An antibody Fv against a Janthinobacterium DUF2188 protein

The starting design was an antibody Fv that sat across an acidic face of a DUF2188 domain-containing protein from Janthinobacterium, using all three heavy-chain loops and the region around CDR-L2. All structures and binding outcomes described here were computed, and none was measured.

Target sequence: MEEVILQIWKTASGQWAGRILRGDVEGGRVAGCTSKDDVEHQALEAGIEFDRIEMLGSMPPVQG

Starting design: VH: QVQLKESGPDLVQPSQTLSLTCTVSGFLLTRRNVHWVRQPPGKGLEWVGTLYRDGDTNYNSALKSRLSISRDTSKNQVFLKLSSLETEDTAMYYCTRAVPTSTTWSILAYWGQGTSVTVSS VL: DIQMTQTTSSLSASLGDRVTFSCRASQDISKHLNWYQQKPDGTVKLLIFYANRLYSGVPSRFSGSGSGTDYSLTIANLEQEDFATYFCQQAYSNTVTFGSGTKLEIK

Computed backbone of the complex, before any changes:
């Protein structure tokens, strides 16, 4: 069972965003969040769980 | 398909040790916290204790001296042992799984059906 | 330990009604407050987390509010399946404490 990571970063506009990473595969993104906690809460409202959180310095490139 | 199911004896005697098993599926015990919660007849929910995903534990202070929670990760089982039983330990016992957040200790999103335990001589 | 108080043990209401449940914490818990529904058969489900966030799959007629020490759960347009017992629970500390519950009964 692959580890699921919620990656969270602050956008250039000062909002918060995140994505789910299952192993090396991106599983979707959330954006326009008001805080780091809001990213986590929006995931949970959608029924999306993660094993750990990883903070990124900037938006990761979209996988290709 | 996260599932938790409690099992164990339904009738035990005072002074004995209660041994319950929570069998889980759909997640790894090394990745989620599992809690035991009980409810005496006609009363509210009472937290018994927590097994953290790293294997550490935290217990209700009122039960701590008689309580042990452990696991077997290879069998997907969490165990509750409560010694020196009293009639007041009669309750429905639930195991429940938390979902992780960075700021909240226990959001109990998944519950077993519960198992009824009567402590009577 | 943080005590959670639900002073009302039961409420009576009719289908289609709007009802509100109250919960008070013995100290500020900064919205780390969850709500659970327990059906008569013993089934327990999470409804609301972080005071006002709706857990996945929970109907939108459920809502939560509050901050500090005072919190509320509201059900709009009561349906038959909503007649159950409702518990609040603090998630502020590494201990877990529930309120005593409020039973919602059909009038």
């Amino acid at each position: 069972m692959e580890e699921v990571i919620l990656q969270i970063w602050k956008t250039a506009s000062g909002q918060w965003a995140g994505r789910i990473l299952r192993g090396d595969v991106e599983g979707g993104r959330v954006a326009g969040c008001t805080s780091k906690d809001d990213v986590e809460h929006q995931a949970l409202e959608a029924g999306i769980e993660f094993d750990r959180i990883e903070m990124l310095g900037s938006m990761p490139p979209v996988q290709g | 398909q996260v599932q938790l199911k409690e099992s164990g004896p339904d009738l035990v005697q005072p002074s004995q040790t209660l041994s319950l098993t929570c069998t889980v599926s759909g997640f790894l015990l090394t990745r989620r916290n599992v809690h035991w919660v009980r409810q005496p007849p006609g009363k509210g929910l009472e937290w018994v204790g927590t097994l953290y995903r790293d294997g550490d534990t935290n217990y209700n202070s009122a039960l701590k001296s008689r309580l042990s929670i452990s696991r077997d990760t290879s069998k997907n089982q969490v165990f509750l042992k409560l010694s020196s039983l009293e009639t007041e330990d009669t309750a429905m016992y639930y195991c429940t799984r938390a979902v992780p957040t960075s700021t909240t200790w226990s959001i109990l999103a998944y519950w077993g059906q519960g198992t009824s335990v009567t402590v009577s001589s | 330990d943080i005590q959670m108080t639900q002073t009302t043990s039961s409420l009576s209401a009719s289908l289609g009604d709007r009802v509100t449940f109250s919960c008070r914490a013995s100290q500020d818990i900064s919205k780390h407050l969850n709500w659970y529904q327990q059906k008569p058969d013993g089934t327990v489900k999470l409804l609301i987390f972080y005071a006002n966030r709706l857990y996945s799959g929970v109907p939108s007629r459920f809502s939560g509010s509050g901050s500090g020490t005072d919190y509320s759960l509201t059900i709009a347009n009561l349906e038959q399946e909503d007649f159950a017992t409702y518990f609040c629970q603090q998630a502020y500390s590494n201990t877990v404490t529930f309120g005593s519950g409020t039973k919602l009964e059909i009038k």

Numbering is sequential along each chain. Binder residues carry H: (heavy) or L: (light), and target residues have no prefix.

The heavy chain gathered four arginines around the target loop running from Glu49 to Asp51. H:Arg97 paired with Glu49, H:Arg31 with Asp51 and H:Arg32 with both, while H:Arg53 bonded to the backbone. CDR-H3 and the light chain covered the adjoining helix, where the framework residue L:Phe49 lay against His41, Leu44 and Glu45. In each round a script made mutations in the template, the best design up to that point.

The first round made H:L28I + L:R53S. H:Leu28 had rested on Met1, and L:Arg53 had lain along His41 while forming salt bridges with Asp38 and Glu45. The pair appeared to impair predicted binding severely and was dropped. No reliable pose emerged. The likelier cause was the serine, which is too short to span two carboxylates and has no charge to offer them.

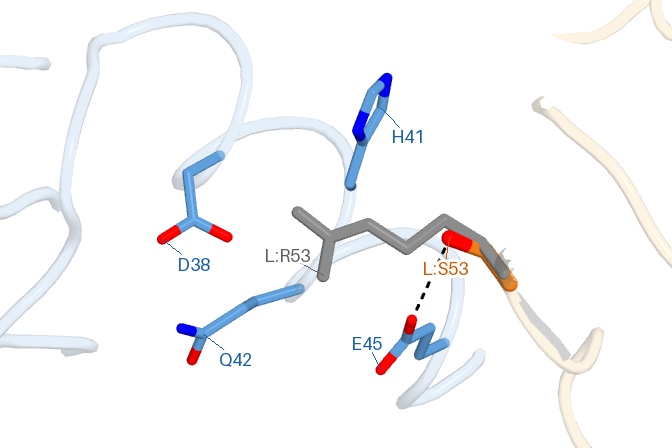
L:R53S beside Asp38, His41 and Glu45, with the old side chain gray, the new one orange and target residues blue. These views use one predicted model apiece and draw its polar contacts as dashes; a bond that most other predictions lack is treated as absent in the text.

The second round made H:G26D + H:R53N. The glycine had grazed Met1, and the arginine had hydrogen-bonded to the backbone of Asp51. The computed binding outlook was strongly negative, and the template stood. The variant could not be placed with confidence. Both mutations made the binder more negative, which probably suited this acidic surface poorly.

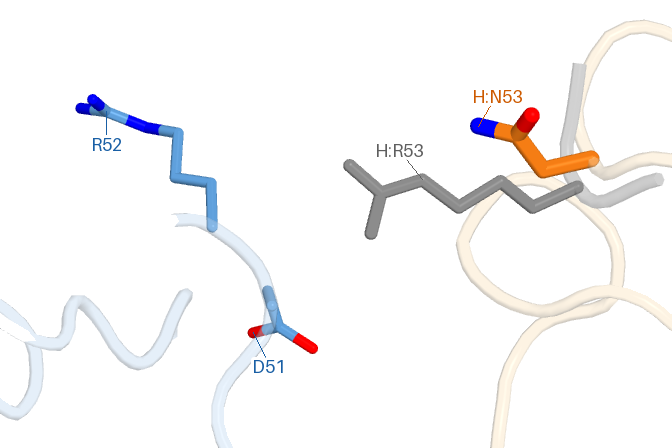
H:R53N, overlaid on the template's pose, near Asp51 and Arg52.

The third round combined H:R32H + H:V99T + H:S102D + H:T103Y. H:Arg32 had bridged Glu49 and Asp51, H:Val99 had leaned on Leu44 and Glu49, H:Ser102 had hydrogen-bonded to Lys36 and Glu40, and H:Thr103 had brushed Asp37. Against the template, the set was predicted to lose heavily on binding. Its pose was uncertain, but removing a double salt bridge and putting an aspartate beside Glu40 were both plausible causes.

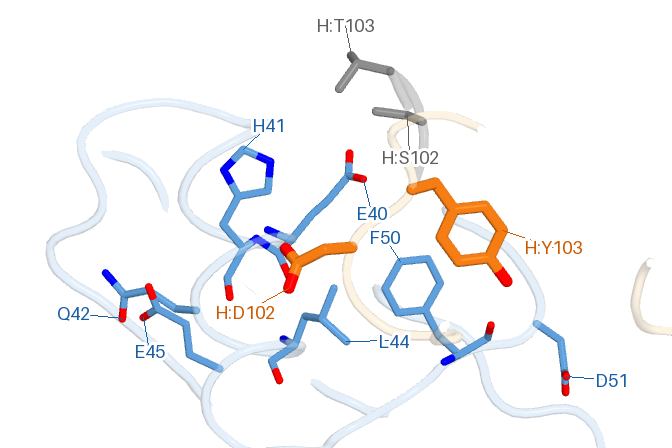
H:S102D + H:T103Y, overlaid on the template's pose, with Glu40, His41, Leu44 and Phe50.

The fourth round made H:R31Y + H:T101W. Besides pairing with Asp51, H:Arg31 had touched Glu3 and bonded to the backbone of Met1 and Glu2. H:Thr101 had sat against Leu44. The mutations seemed to leave predicted affinity far lower, with no dependable pose. Tyrosine could not supply the salt bridge, and tryptophan may have been too large for the space.

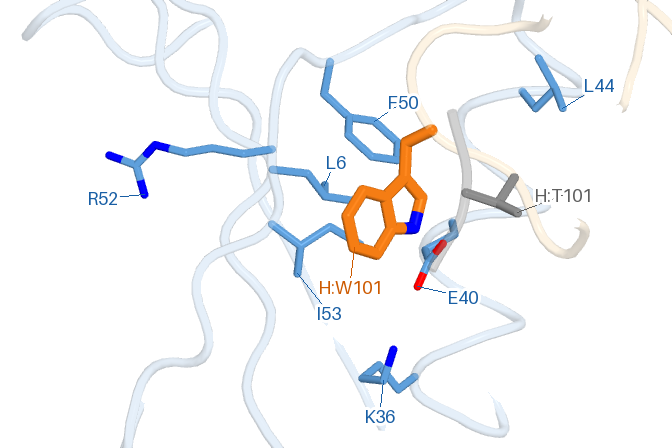
H:T101W, overlaid on the template's pose, among Glu40, Leu44, Phe50 and Ile53.

The fifth round made H:R31Q + H:S102I + H:I107L + L:Y50N. The arginine had held the target's N-terminus and Asp51, the serine had bonded to Lys36 and Glu40, the isoleucine had skimmed Leu44, and the tyrosine had covered His41. The modelled effect on binding was highly unfavorable. No clear pose remained, perhaps because a charge, a bonding hydroxyl and an aromatic contact were all given up at once.

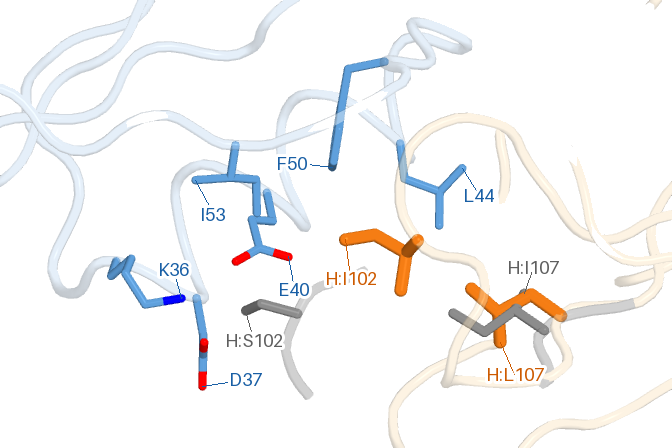
H:S102I + H:I107L, overlaid on the template's pose, with Lys36, Glu40 and Leu44.

The sixth round made H:R32N + L:R53K + L:S56N. Each arginine had bridged two acidic side chains, whereas L:Ser56 had only skirted Leu44 through Gly47. Our model estimated that binding fell sharply, so the starting design remained the template. With no trustworthy pose to inspect, the main suspect was the neutral asparagine facing Glu49 and Asp51.

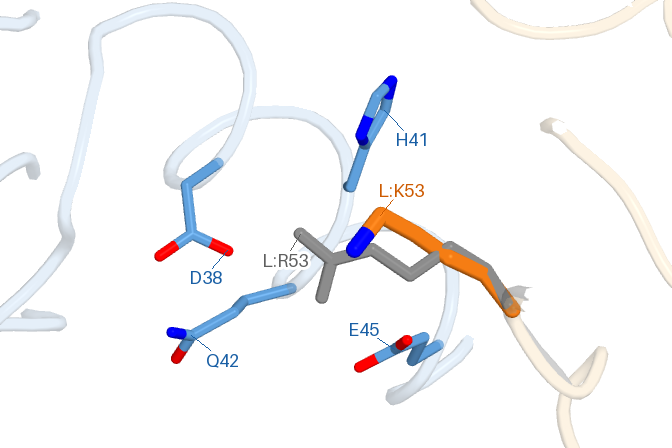
L:R53K, overlaid on the template's pose, near Asp38, His41 and Glu45.

The seventh round made H:P100Y + H:Y110N. The proline had rested on Phe50, and the tyrosine had hydrogen-bonded to Glu49. The pair appeared to improve predicted binding and entered the template. H:Tyr100 now spread over Phe50, Asp51, Arg52 and Ile53, while H:Asn110 made no lasting contact. The broad ring, reaching from the target's loop onto its strand, probably outweighed the lost hydrogen bond, although neither mutation was tested alone.

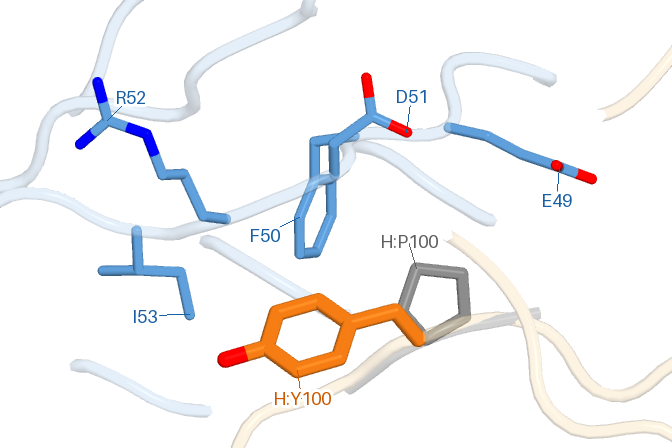
H:P100Y with target residues Glu49 through Ile53.

The eighth round made L:Y50H + L:S56E. The tyrosine had lain against His41, and the serine had lightly touched the end of the helix. The outlook for binding was computed to be much worse, and the pair was discarded. No pose was convincing. A glutamate near Glu45 may have been repelled, and the smaller histidine ring may have covered His41 less well.

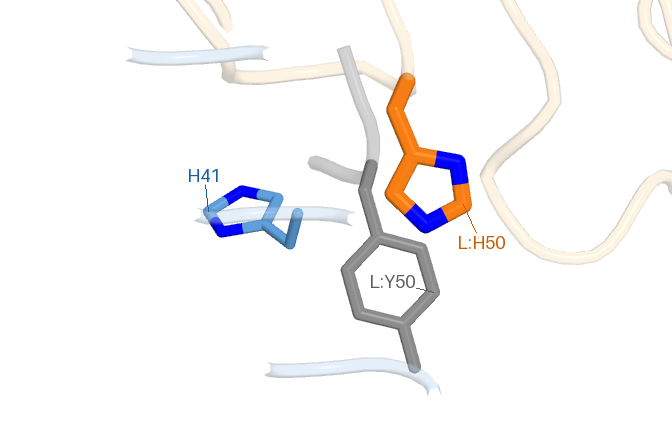
L:Y50H beside the target's His41.

The ninth round made H:I107V + L:R53K + L:Y55F. H:Ile107 had grazed Leu44, L:Tyr55 had grazed Leu44 and Glu49, and L:Arg53 had engaged Asp38, His41 and Glu45. Against the template, the variant likely lost on modelled binding. The lysine kept the salt bridge to Asp38 and still leaned on Glu45, but the second bridge and the His41 contact were gone. Neither of the other new residues touched the target steadily, and H:Ser102 lost its bond to Lys36. Charge alone apparently did not replace arginine's wide, flat guanidinium group.

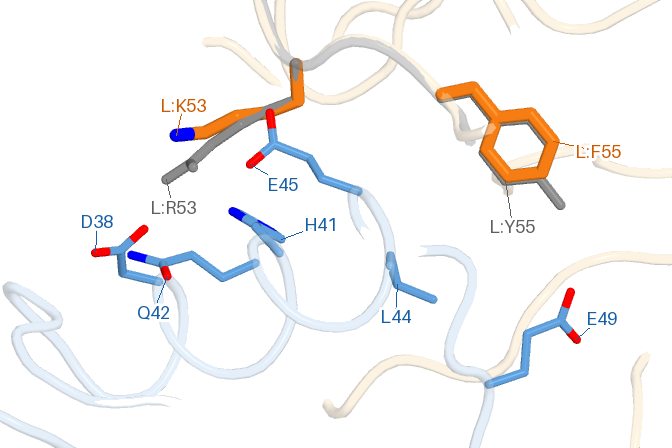
L:R53K + L:Y55F with Asp38, His41, Leu44, Glu45 and Glu49.

The tenth round made H:V99I + H:I107T. The valine had pressed against Leu44 and Glu49, and the isoleucine had just reached Leu44. Predicted affinity seemed to end up much lower, and the binder found no settled position. A polar threonine might have disturbed the packing of CDR-H3, but the two effects could not be separated.

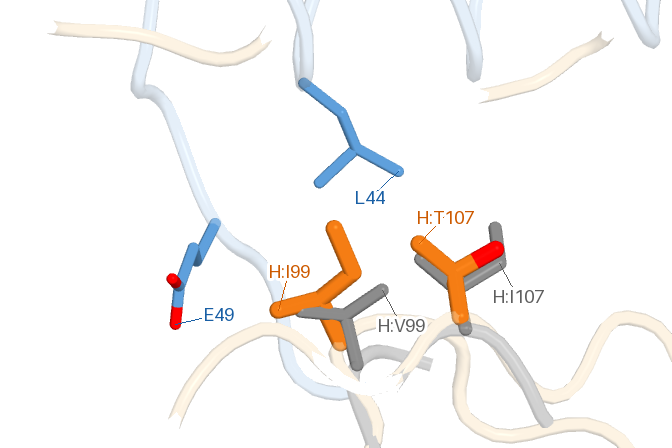
H:V99I + H:I107T near Leu44 and Glu49.

The eleventh round made H:R32Y + H:N33D. H:Arg32 had paired with Glu49 and Asp51 and bonded to the backbone of Phe50, while H:Asn33 had no regular partner. The predicted effect was very unfavorable for binding, and the pose was unresolved. As with histidine and asparagine at H:32, lost salt bridges were a likely reason, here compounded by a new negative charge next door.

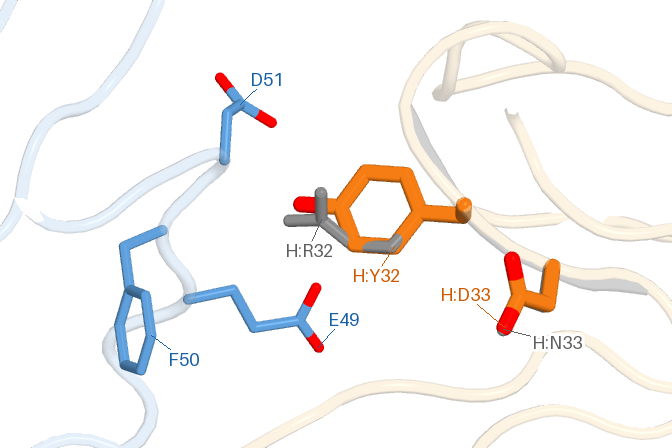
H:R32Y + H:N33D, overlaid on the template's pose, with Glu49, Phe50 and Asp51.

The twelfth round made H:L28P + H:R31F + H:V99I + L:L33V. The three heavy-chain residues had contacted, respectively, Met1, the N-terminus and Asp51, and Leu44 and Glu49. L:Leu33 had lain outside the interface. Our model estimated that the set greatly diminished binding, and it offered no firm pose. Phenylalanine can make none of the side-chain hydrogen bonds of H:Arg31, which suggested a cause.

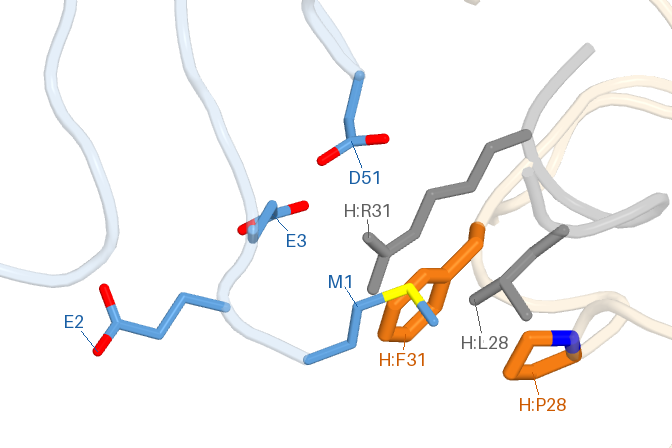
H:L28P + H:R31F with Met1, Glu2, Glu3 and Asp51.

The thirteenth round made H:L28P + L:L54R + L:N94D. H:Leu28 had rested on Met1, L:Leu54 had brushed Glu45, and L:Asn94 had made no consistent contact. The combination appeared to strengthen predicted binding, and all three were carried forward. The proline only grazed Met1, the arginine only grazed Glu45, and the aspartate found no partner, so contacts did not explain the gain. The tolerance of proline here did point away from it as the cause of the previous loss.

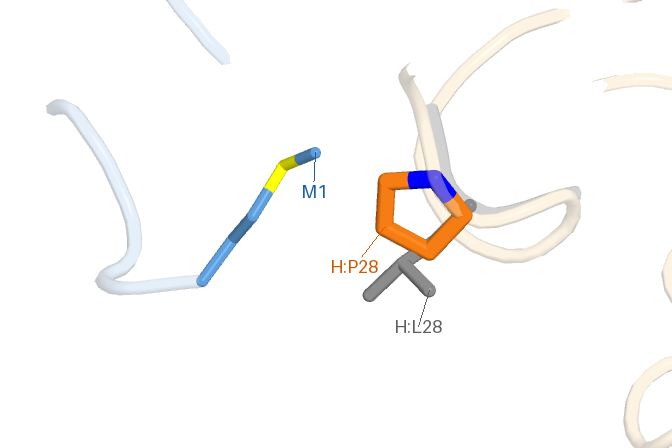
H:L28P beside the target's Met1.

The fourteenth round made H:V99I + H:W105P + H:N110Y + L:H32N. Only the valine, against Leu44 and Glu49, had been in steady contact. The computed binding outlook was positive, and all four joined the template. H:Ile99 kept the same partners, H:Tyr110 restored the hydrogen bond to Glu49, and the other two stayed out of the interface. The regained bond plausibly helped, though nothing isolated it. The earlier losses involving H:V99I therefore probably depended on the residues accompanying it.

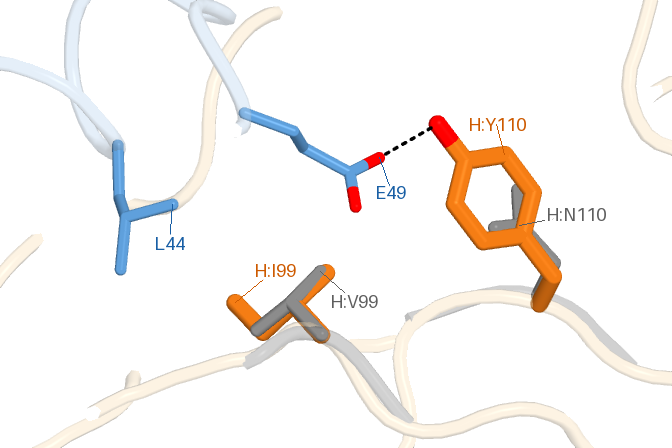
H:V99I + H:N110Y with Leu44 and Glu49.

The fifteenth round made H:F27W + H:Y100T + L:Y50R + L:R53M. H:Phe27 had skimmed Met1, H:Tyr100 had covered Phe50 through Ile53, L:Tyr50 had met His41, and L:Arg53 had bridged Asp38 and Glu45. Against the template, the set was predicted to lose on binding by a wide margin. The tryptophan had no stable contact, the threonine merely brushed Leu44, Phe50 and Asp51, and the new arginine scarcely reached Asp37. The methionine retained only His41. H:Tyr110 gained packing against Glu49, but L:Phe49 lost its own against Glu45. The missing aromatic surface and salt bridges probably both mattered.

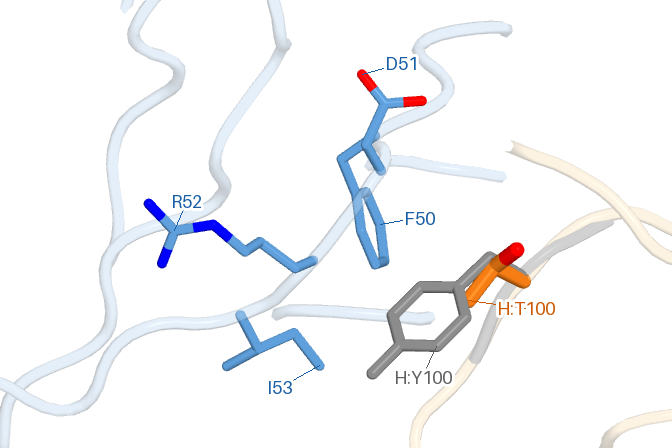
H:Y100T with Phe50, Asp51, Arg52 and Ile53.

The sixteenth round made H:N58H + H:L108P, at positions with no sustained target contact. The pair seemed to leave expected affinity lower and was not kept. The new residues made no steady contacts either, leaving the loss unexplained, although proline might have strained the base of CDR-H3.

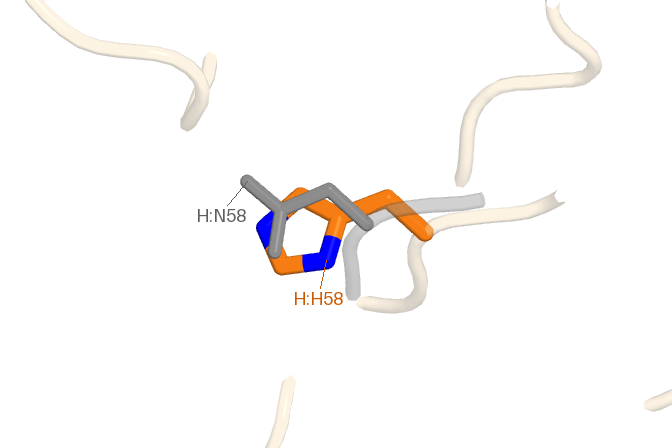
H:N58H, with no target residue close enough to be drawn.

The best design overall came from the fourteenth round. It had a confidently modelled interface and was predicted to bind far better than the start, from which it differed by H:L28P + H:V99I + H:P100Y + H:W105P + L:H32N + L:L54R + L:N94D.

Final design: VH: QVQLKESGPDLVQPSQTLSLTCTVSGFPLTRRNVHWVRQPPGKGLEWVGTLYRDGDTNYNSALKSRLSISRDTSKNQVFLKLSSLETEDTAMYYCTRAIYTSTTPSILAYWGQGTSVTVSS VL: DIQMTQTTSSLSASLGDRVTFSCRASQDISKNLNWYQQKPDGTVKLLIFYANRRYSGVPSRFSGSGSGTDYSLTIANLEQEDFATYFCQQAYSDTVTFGSGTKLEIK

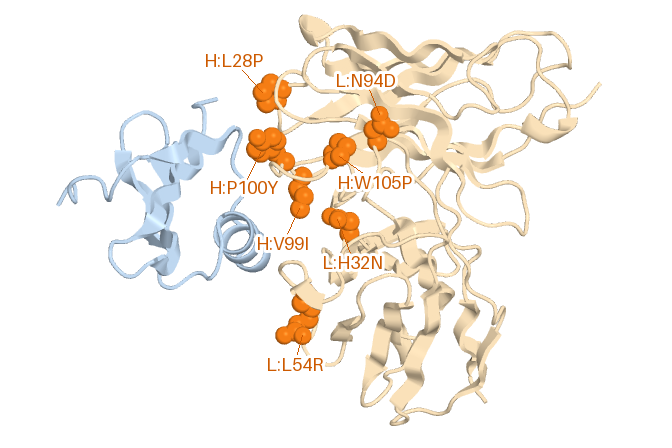
The whole final complex, with the target pale blue, the binder pale orange and side chains that differ from the start as orange spheres.

The predictions favored a binder that met this target's carboxylates and exposed backbone with arginine: at H:31, H:32, H:53 and the untested H:97 around Glu49 and Asp51, and at L:53 between Asp38 and Glu45. They also favored aromatic cover, with tyrosine at H:100 over Phe50 through Ile53, and L:Phe49 and L:Tyr50 on the helix. Valine or isoleucine at H:99 suited Leu44, and a small hydroxyl at H:102 suited Lys36 and Glu40. Tyrosine at H:110 offered Glu49 a hydrogen bond that seemed useful but dispensable.

Because mutations always came in groups, the cautions remained inferences. The predictions went against replacing the interface arginines, even with lysine at L:53, against adding acidic residues near the target's own, and against giving up the tyrosines at H:100 and L:50. Every round that altered H:Ile107 or H:Leu108 also lost, suggesting that these hydrophobic residues were worth keeping despite their scant contact with the target.